Side-chain changes in a nanobody against an EexN family lipoprotein

A protein surface that mixes nonpolar and charged groups poses two problems at once. A binder must shield the nonpolar groups from water, yet compensate any charge that it buries along with them. The helical site considered here, on an EexN family lipoprotein from Piscirickettsiaceae, is such a surface, with phenylalanine and valine lying among glutamate, glutamine and lysine. All structures and binding effects described below are computed, and none has been measured.

Target sequence: MIKNTSKLALAATVALLVGACSEATRSPDWYIQHTHAQANKFTECQQKPELKESPNCIAAVEAEVVISKGNEAIKAYLDEKGLKREL

Starting nanobody sequence: EVQLVESGGGLVQPGGSLRLSCAASGSISNILQMAWYRQAPGKGRELVAGIRIFGGTQYADSVKGRFTISRDNAKNTLYLQMNSLRPEDTAVYYCAFLLILGGPIRFTDYWGQGTLVTVSS

Folding the sequences together gives this model.
Amino acid sequence: MIKNTSKLALAATVALLVGACSEATRSPDWYIQHTHAQANKFTECQQKPELKESPNCIAAVEAEVVISKGNEAIKAYLDEKGLKREL
Amino acid sequence: EVQLVESGGGLVQPGGSLRLSCAASGSISNILQMAWYRQAPGKGRELVAGIRIFGGTQYADSVKGRFTISRDNAKNTLYLQMNSLRPEDTAVYYCAFLLILGGPIRFTDYWGQGTLVTVSS
Repeated sequence: MIKNTSKLALAATVALLVGACSEATRSPDWYIQHTHAQANKFTECQQKPELKESPNCIAAVEAEVVISKGNEAIKAYLDEKGLKREL
Repeated sequence: EVQLVESGGGLVQPGGSLRLSCAASGSISNILQMAWYRQAPGKGRELVAGIRIFGGTQYADSVKGRFTISRDNAKNTLYLQMNSLRPEDTAVYYCAFLLILGGPIRFTDYWGQGTLVTVSS
């Protein structure tokens, strides 16, 4: 009972650091699958110019090339890659 | 090349309204977004409102409910209807088009020269 509290503390510390420190890196294909998330990221990247070179901002703008062509183009792009739109 | 010209700025009282226009000339293709930015004295340039070609509109929190962005596709013209104006809306307003370019440069913004909006009693 007495000796296992340190493992729980380390696990909690790691979880807090992950939750506070970073955002998952996403691909353009992921953003094409998740157009609500893409829209939110695209907006953020336009509002914060210091983020424009970040990997997620580059990916979100790359996804916009396909998304700007409309729903038929999105479907065709994802179908060719064996992916489906997730929202 | 694309040239953007803003108009509609001026002096207005608090609570008043103005409508900004941005006329685009030249050949325009591969537009991702049309947007209005503003720059107040001593501050950086900030996004006010944007309209994506597919995917709707966006607004800065400070202007939601008061400003409306719109476009006329037939004329390549962008508008900003500004209602319930406040002194803090005083700025130079710029229109910007985000375009996709070929080659190694994937995208760039084209900017107008700006139009001054002054909100003062």

Residues are numbered sequentially along each chain, without an antibody numbering scheme. In the starting model, the nanobody's CDR1 lays Leu32 against target Glu64 and Val65, and Gln33 against target Phe42. CDR2 contributes Arg52, Phe54 and Gln58, while CDR3 contributes Leu98, Ile100, Arg106, Phe107 and Asp109. Framework Leu47 rests on target Gln46 and Gln47. Each trial alters the nanobody and is compared with the parent sequence, meaning the best design so far.

Trial 1. R52F/F54W/I100H/R106E ranks lower than the parent sequence. The variant has no reliable pose, so only the original contacts can guide interpretation. Arg52 in CDR2 hydrogen-bonds to target Gln38 and forms a salt bridge with Glu64, and phenylalanine can do neither. In CDR3, glutamate at 106 would face target Glu62 with a like charge. Either could outweigh any benefit of a larger ring at 54 or a polar one at 100.

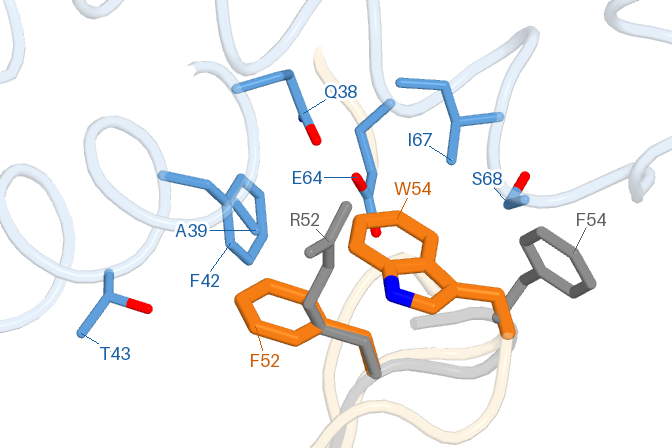
F54W and R52F overlaid on the parent's pose near target Gln38, Phe42, Glu64 and Ser68, with old side chains gray, new ones orange and target residues blue. Here and below, any dashes link polar atoms that lie close in one sampled model; the text follows the consensus of the predictions, so the two can differ.

Trial 2. L98Q/R106K, both in CDR3, is predicted to destabilize the complex. No dependable pose emerges. Lysine keeps the charge that pairs with target Glu62, whereas glutamine puts a polar amide where leucine covers target Phe42. Loss of that nonpolar contact is a plausible cause, though untested alone.

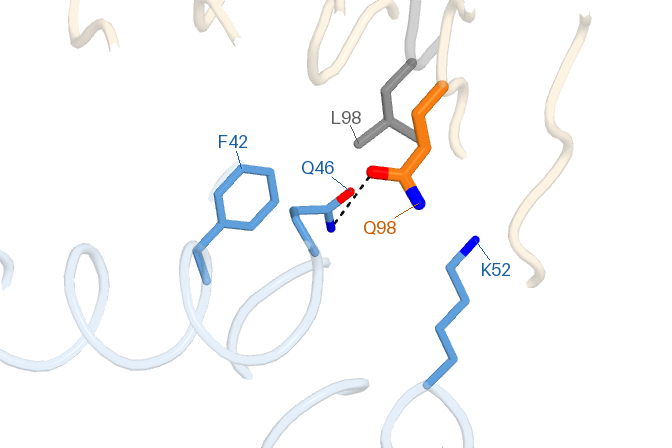
L98Q with target Phe42, Gln46 and Lys52.

Trial 3. With R106I/D109Y, the design ranks lower. In the parent sequence, these CDR3 residues form salt bridges, Arg106 with target Glu62 and Asp109 with target Lys52. Neutral side chains can preserve neither pairing, which may be why the variant's placement is uncertain.

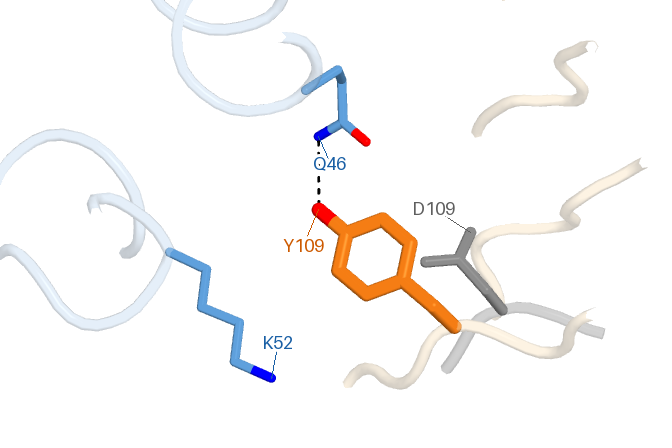
D109Y with target Gln46 and Lys52.

Trial 4. Q33L/F54L/G55S/F107H ranks higher and becomes the parent sequence. The nanobody shifts on the target. Leu33 packs against target Gln46, where Gln33 lay on Phe42, and Leu54 meets target Glu64, Ile67 and Ser68, where the ring touched Ser68 and Gly70. His107 reaches target Glu62 as well as Val61, while Ser55 makes no lasting contact. Framework Tyr37 gains target Pro49, but Gln58 loses target Thr43 and Arg106 stops packing on Glu62. The leucines may suit the helical surface better, although no single change can be credited.

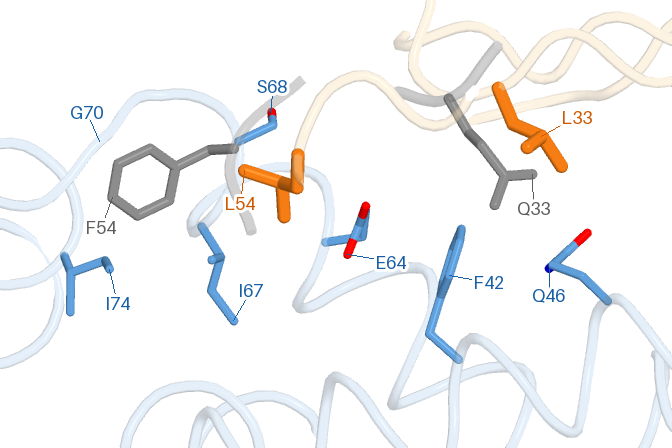
F54L and Q33L with target Phe42, Gln46, Glu64, Ile67 and Ser68.

Trial 5. L33N/L99K/H107F/T108A is predicted to destabilize the complex greatly. The model cannot place it convincingly. Asparagine is more polar than the Leu33 that packs on target Gln46, and phenylalanine removes the polar ring atoms beside target Glu62. Leu99 and Thr108 have no persistent target contact, so any effect there, such as a new charge disturbing CDR3, may be indirect.

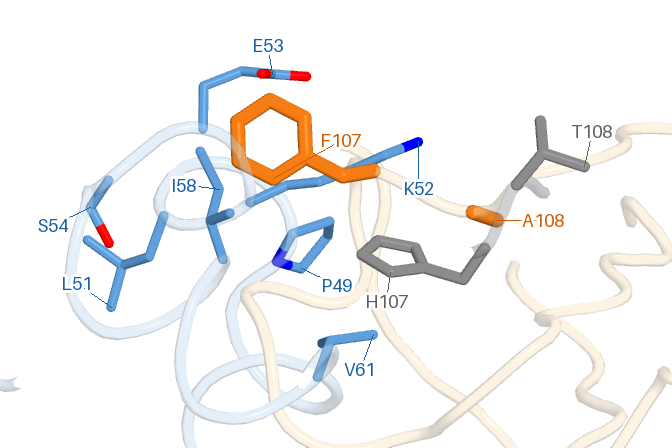
H107F and T108A overlaid on the parent's pose near target Lys52, Ile58 and Val61.

Trial 6. R52T/I105M ranks far lower. Arg52 lies across target Phe42 and pairs with Glu64, a combination for which threonine lacks both length and charge. Methionine also alters the CDR3 side chain packed against target Glu62. Without a trustworthy pose, the arginine loss is the likelier explanation but remains an inference.

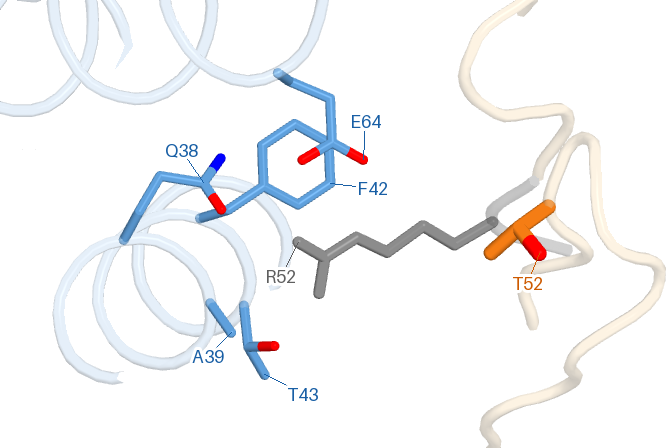
R52T overlaid on the parent's pose near target Phe42, Thr43 and Glu64.

Trial 7. For I105T/D109L, the prediction is a strongly destabilized complex. Threonine offers less nonpolar surface to target Glu62 than isoleucine does, and leucine cannot replace the salt bridge from Asp109 to target Lys52. Weakening both CDR3 contacts may explain why no clear binding position remains.

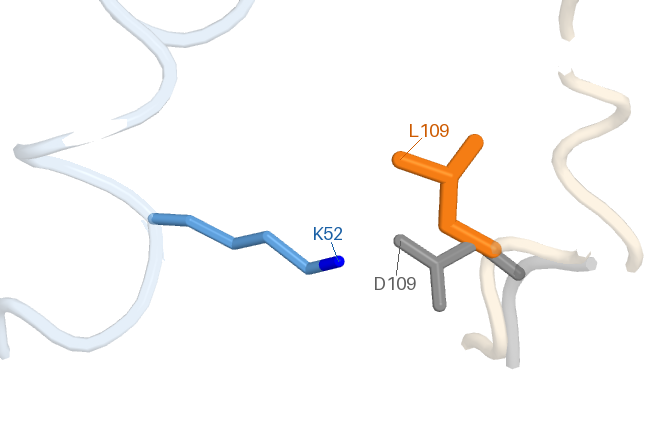
D109L overlaid on the parent's pose beside target Lys52.

Trial 8. Q58N/R106S/T108A is predicted to stabilize the complex, and all three changes carry forward. Asn58 in CDR2 grazes target Gln46, where Gln58 had no regular partner. Ser106 only brushes target Val65, as Arg106 did in this parent sequence, and position 108 stays out of contact. The contacts do not explain the gain, but they show that arginine at 106 is dispensable in this pose.

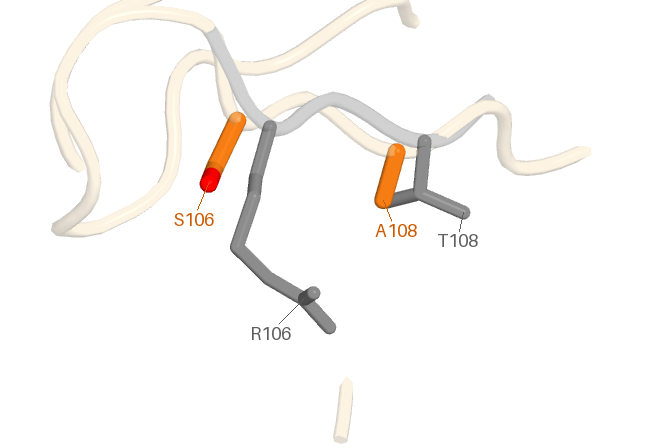
R106S and T108A, with no target residue near enough to be drawn.

Trial 9. L54F/L98V ranks much lower, and its pose is unresolved. Restoring phenylalanine at 54 may crowd the spot that leucine now occupies against target Glu64, Ile67 and Ser68. Valine at 98, meanwhile, may be too short to span target Phe42 and Val61. Both replacements are nonpolar, suggesting that shape matters as well as hydrophobicity.

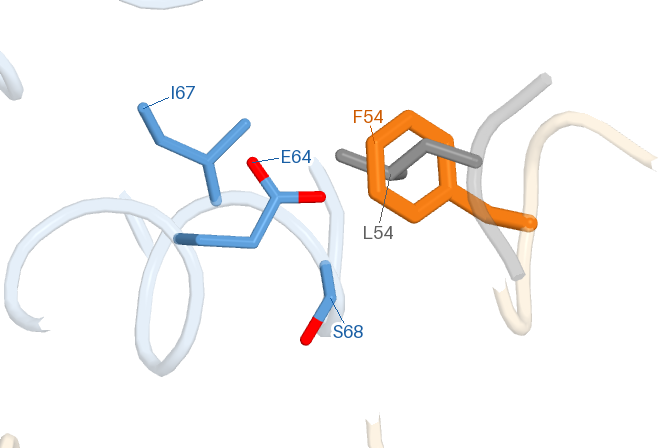
L54F with target Glu64, Ile67 and Ser68.

Trial 10. The pair L32A/S106L is predicted to destabilize the complex severely. Alanine removes most of the CDR1 side chain that covers target Glu64 and Val65, while leucine adds bulk at a CDR3 position that scarcely reaches Val65. No credible pose shows whether lost packing or added bulk matters more.

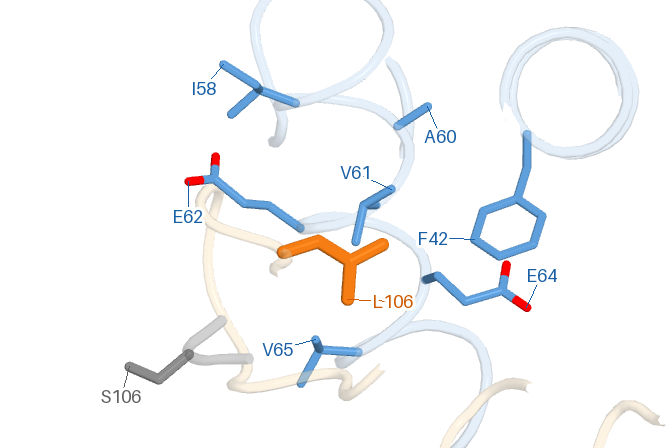
S106L overlaid on the parent's pose near target Val61, Glu62 and Val65.

Trial 11. L54V/D109N ranks lower. Here the new contacts can be read. The shorter Val54 keeps target Ser68 but no longer reaches Glu64 or Ile67. Asn109 resembles aspartate in size, yet loses the salt bridge to target Lys52 and finds no other steady partner. These losses suggest a need for reach at 54 and charge at 109.

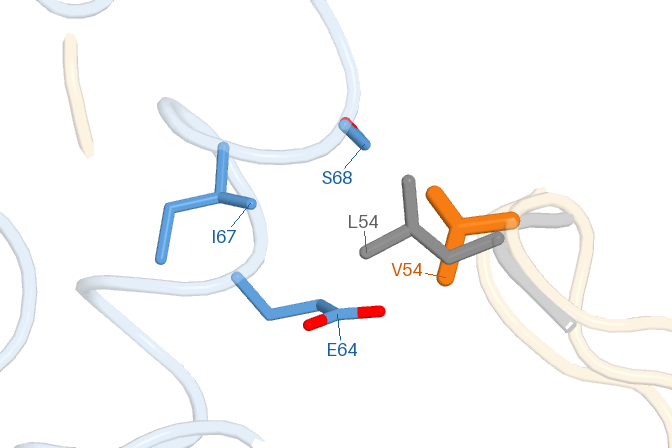
L54V with target Glu64, Ile67 and Ser68.

Trial 12. L32A/R52M ranks far below the parent sequence and yields no reliable pose. Methionine retains a long chain that might cover target Phe42, but cannot reproduce the arginine's hydrogen bond to Thr43 or salt bridge to Glu64. Since Leu32 also packs on that glutamate, both changes withdraw support from the same part of the target.

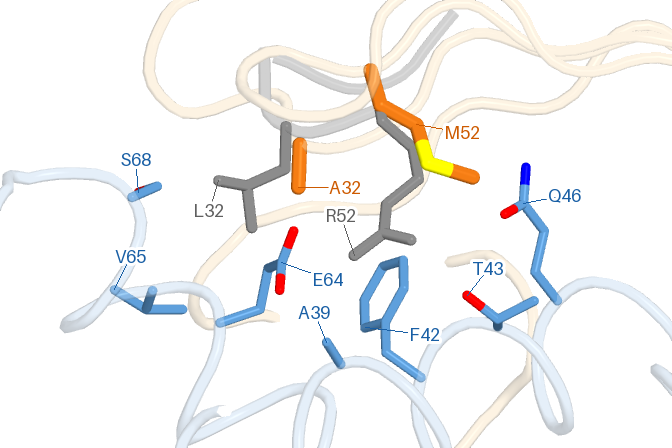
R52M and L32A overlaid on the parent's pose near target Phe42, Thr43, Glu64 and Val65.

Trial 13. S106R/H107F is predicted to destabilize the complex sharply. Ser106 skims target Val65, and His107 packs on Val61, Glu62 and Val65. The variant, which cannot be placed with confidence, restores the starting residues at both positions. The bulkier pair may fit poorly now that the surrounding sequence and pose have changed.

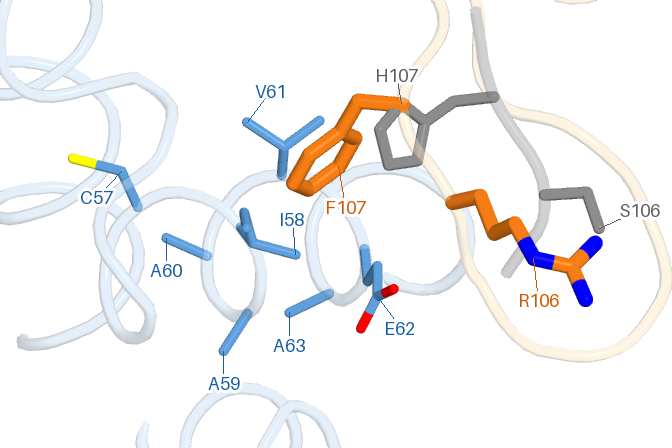
H107F and S106R overlaid on the parent's pose near target Ile58, Val61 and Glu62.

Trial 14. I100V/S106G ranks higher, giving a new parent sequence. Val100 keeps the packing on target Val65 with one carbon fewer, and Gly106 remains marginal there. Elsewhere, Arg52 gains a hydrogen bond to the backbone of target Ala39, while His107 loses target Glu62. A trimmer CDR3 may let the nanobody settle differently, but the two changes are not separated.

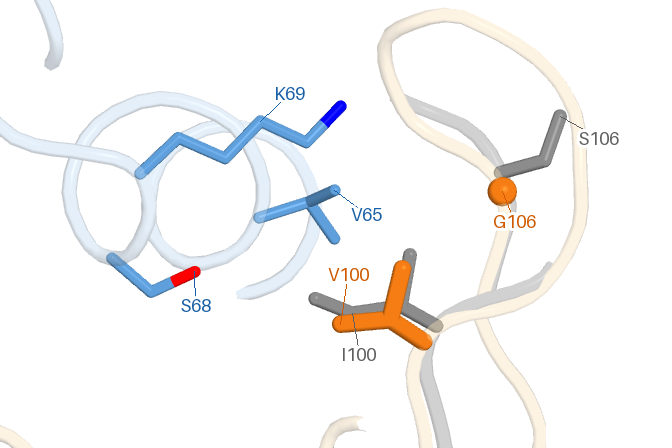
I100V and S106G with target Val65, Ser68 and Lys69.

Trial 15. With R52L/D109W, a large destabilization is predicted. The salt bridges to target Glu64 and Lys52 both become impossible, as do the hydrogen bonds from Arg52 to target Ala39 and Thr43. The lack of a settled pose suggests that nonpolar bulk does not compensate for these polar pairings.

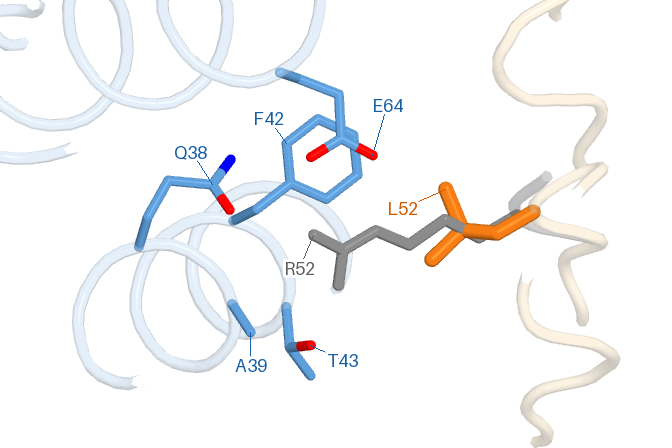
R52L overlaid on the parent's pose near target Ala39, Phe42, Thr43 and Glu64.

Trial 16. G50S/R52N, both in CDR2, ranks much lower. Asparagine can donate hydrogen bonds, but it is neutral and probably too short to link target Thr43 and Glu64 as arginine does. Serine adds a side chain where Gly50 just touches target Gln46. The resulting pose is too uncertain to distinguish these effects.

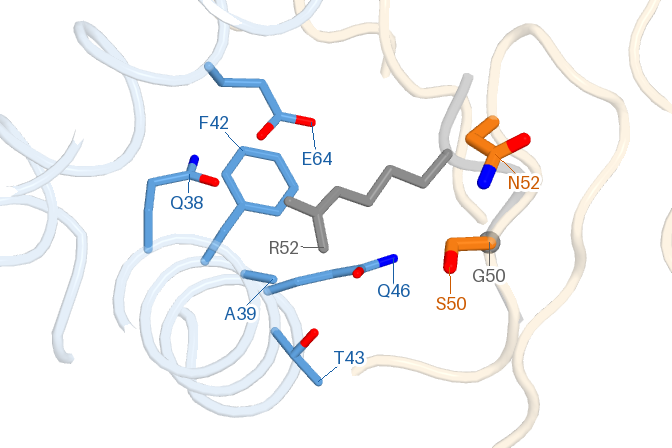
R52N and G50S overlaid on the parent's pose near target Thr43, Gln46 and Glu64.

Trial 17. G106S/H107F is predicted to stabilize the complex and is carried forward. Phe107 packs on target Ile58, Val61 and Glu62, where histidine met Val61 and Val65, and Ser106 stays peripheral. Ile105 gains target Pro28 and Tyr77, although Arg52 loses its bond to the Ala39 backbone. Broader nonpolar packing may account for the gain. Phe107 also appears in the lower-ranking trials 5 and 13, so its value may depend on its neighbors, here Ser106 and Val100.

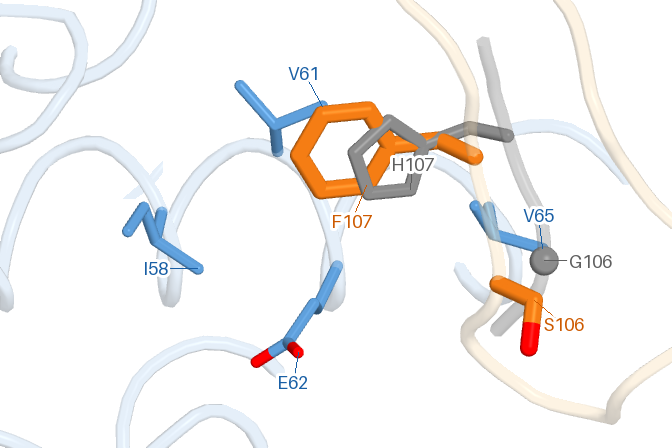
H107F and G106S with target Ile58, Val61, Glu62 and Val65.

Trial 18. G50L/V100G ranks far lower, with no well-defined pose. Leucine may not fit where Gly50 approaches target Gln46. Glycine at 100 removes the side chain that covers target Val65 and may also loosen CDR3.

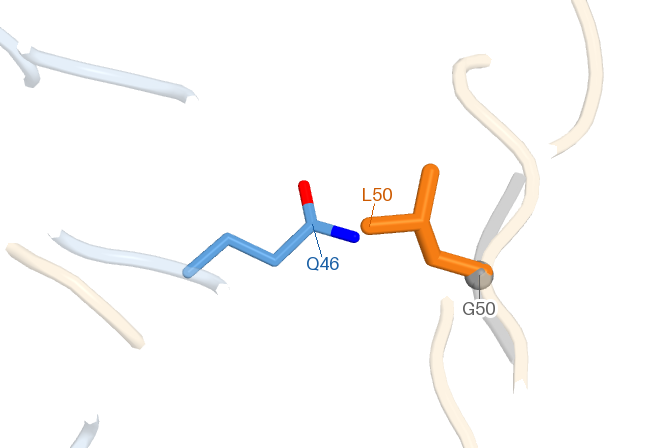
G50L overlaid on the parent's pose beside target Gln46.

The best design is that of trial 17, which differs from the start by Q33L/F54L/G55S/Q58N/I100V/R106S/T108A. It ranks far higher than the starting nanobody, and its interface is predicted with confidence.

Final nanobody sequence: EVQLVESGGGLVQPGGSLRLSCAASGSISNILLMAWYRQAPGKGRELVAGIRILSGTNYADSVKGRFTISRDNAKNTLYLQMNSLRPEDTAVYYCAFLLVLGGPISFADYWGQGTLVTVSS

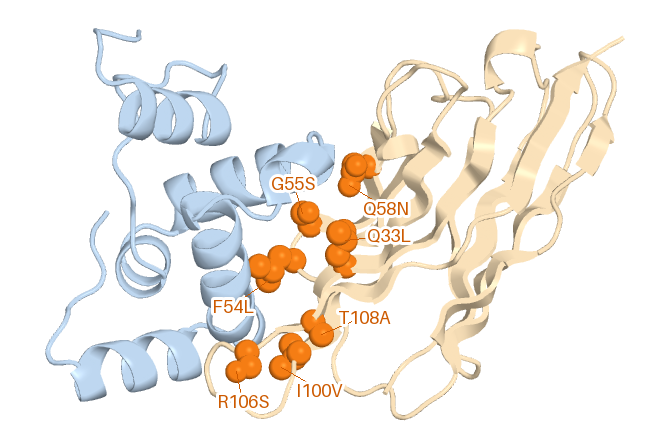
The whole final complex, with the target pale blue, the nanobody pale orange and side chains that differ from the start as orange spheres.

Against this target, the predictions favor well-fitted nonpolar packing held between complementary charges. Nanobody position 52 calls for arginine, which covers target Phe42, hydrogen-bonds to Thr43 and pairs with Glu64. Position 109 calls for aspartate opposite target Lys52. Every variant replacing either ranks lower, though always with another change present.

For the packing, the models favor leucines at nanobody positions 32 (on target Glu64 and Val65), 33 (on Gln46), 54 (on Glu64, Ile67 and Ser68) and 98 (on Phe42 and Val61). In CDR3, valine at 100 is enough to cover target Val65, Ile105 reaches target Pro28 and Tyr77, and Phe107 covers target Ile58 and Val61 when preceded by a small residue at 106. Framework Tyr37 and Leu47 complete the interface around target Gln46, Gln47 and Pro49. The predictions argue against neutralizing either salt bridge, shortening the packing leucines, stripping position 100 to glycine, or adding bulk at 50 or 106.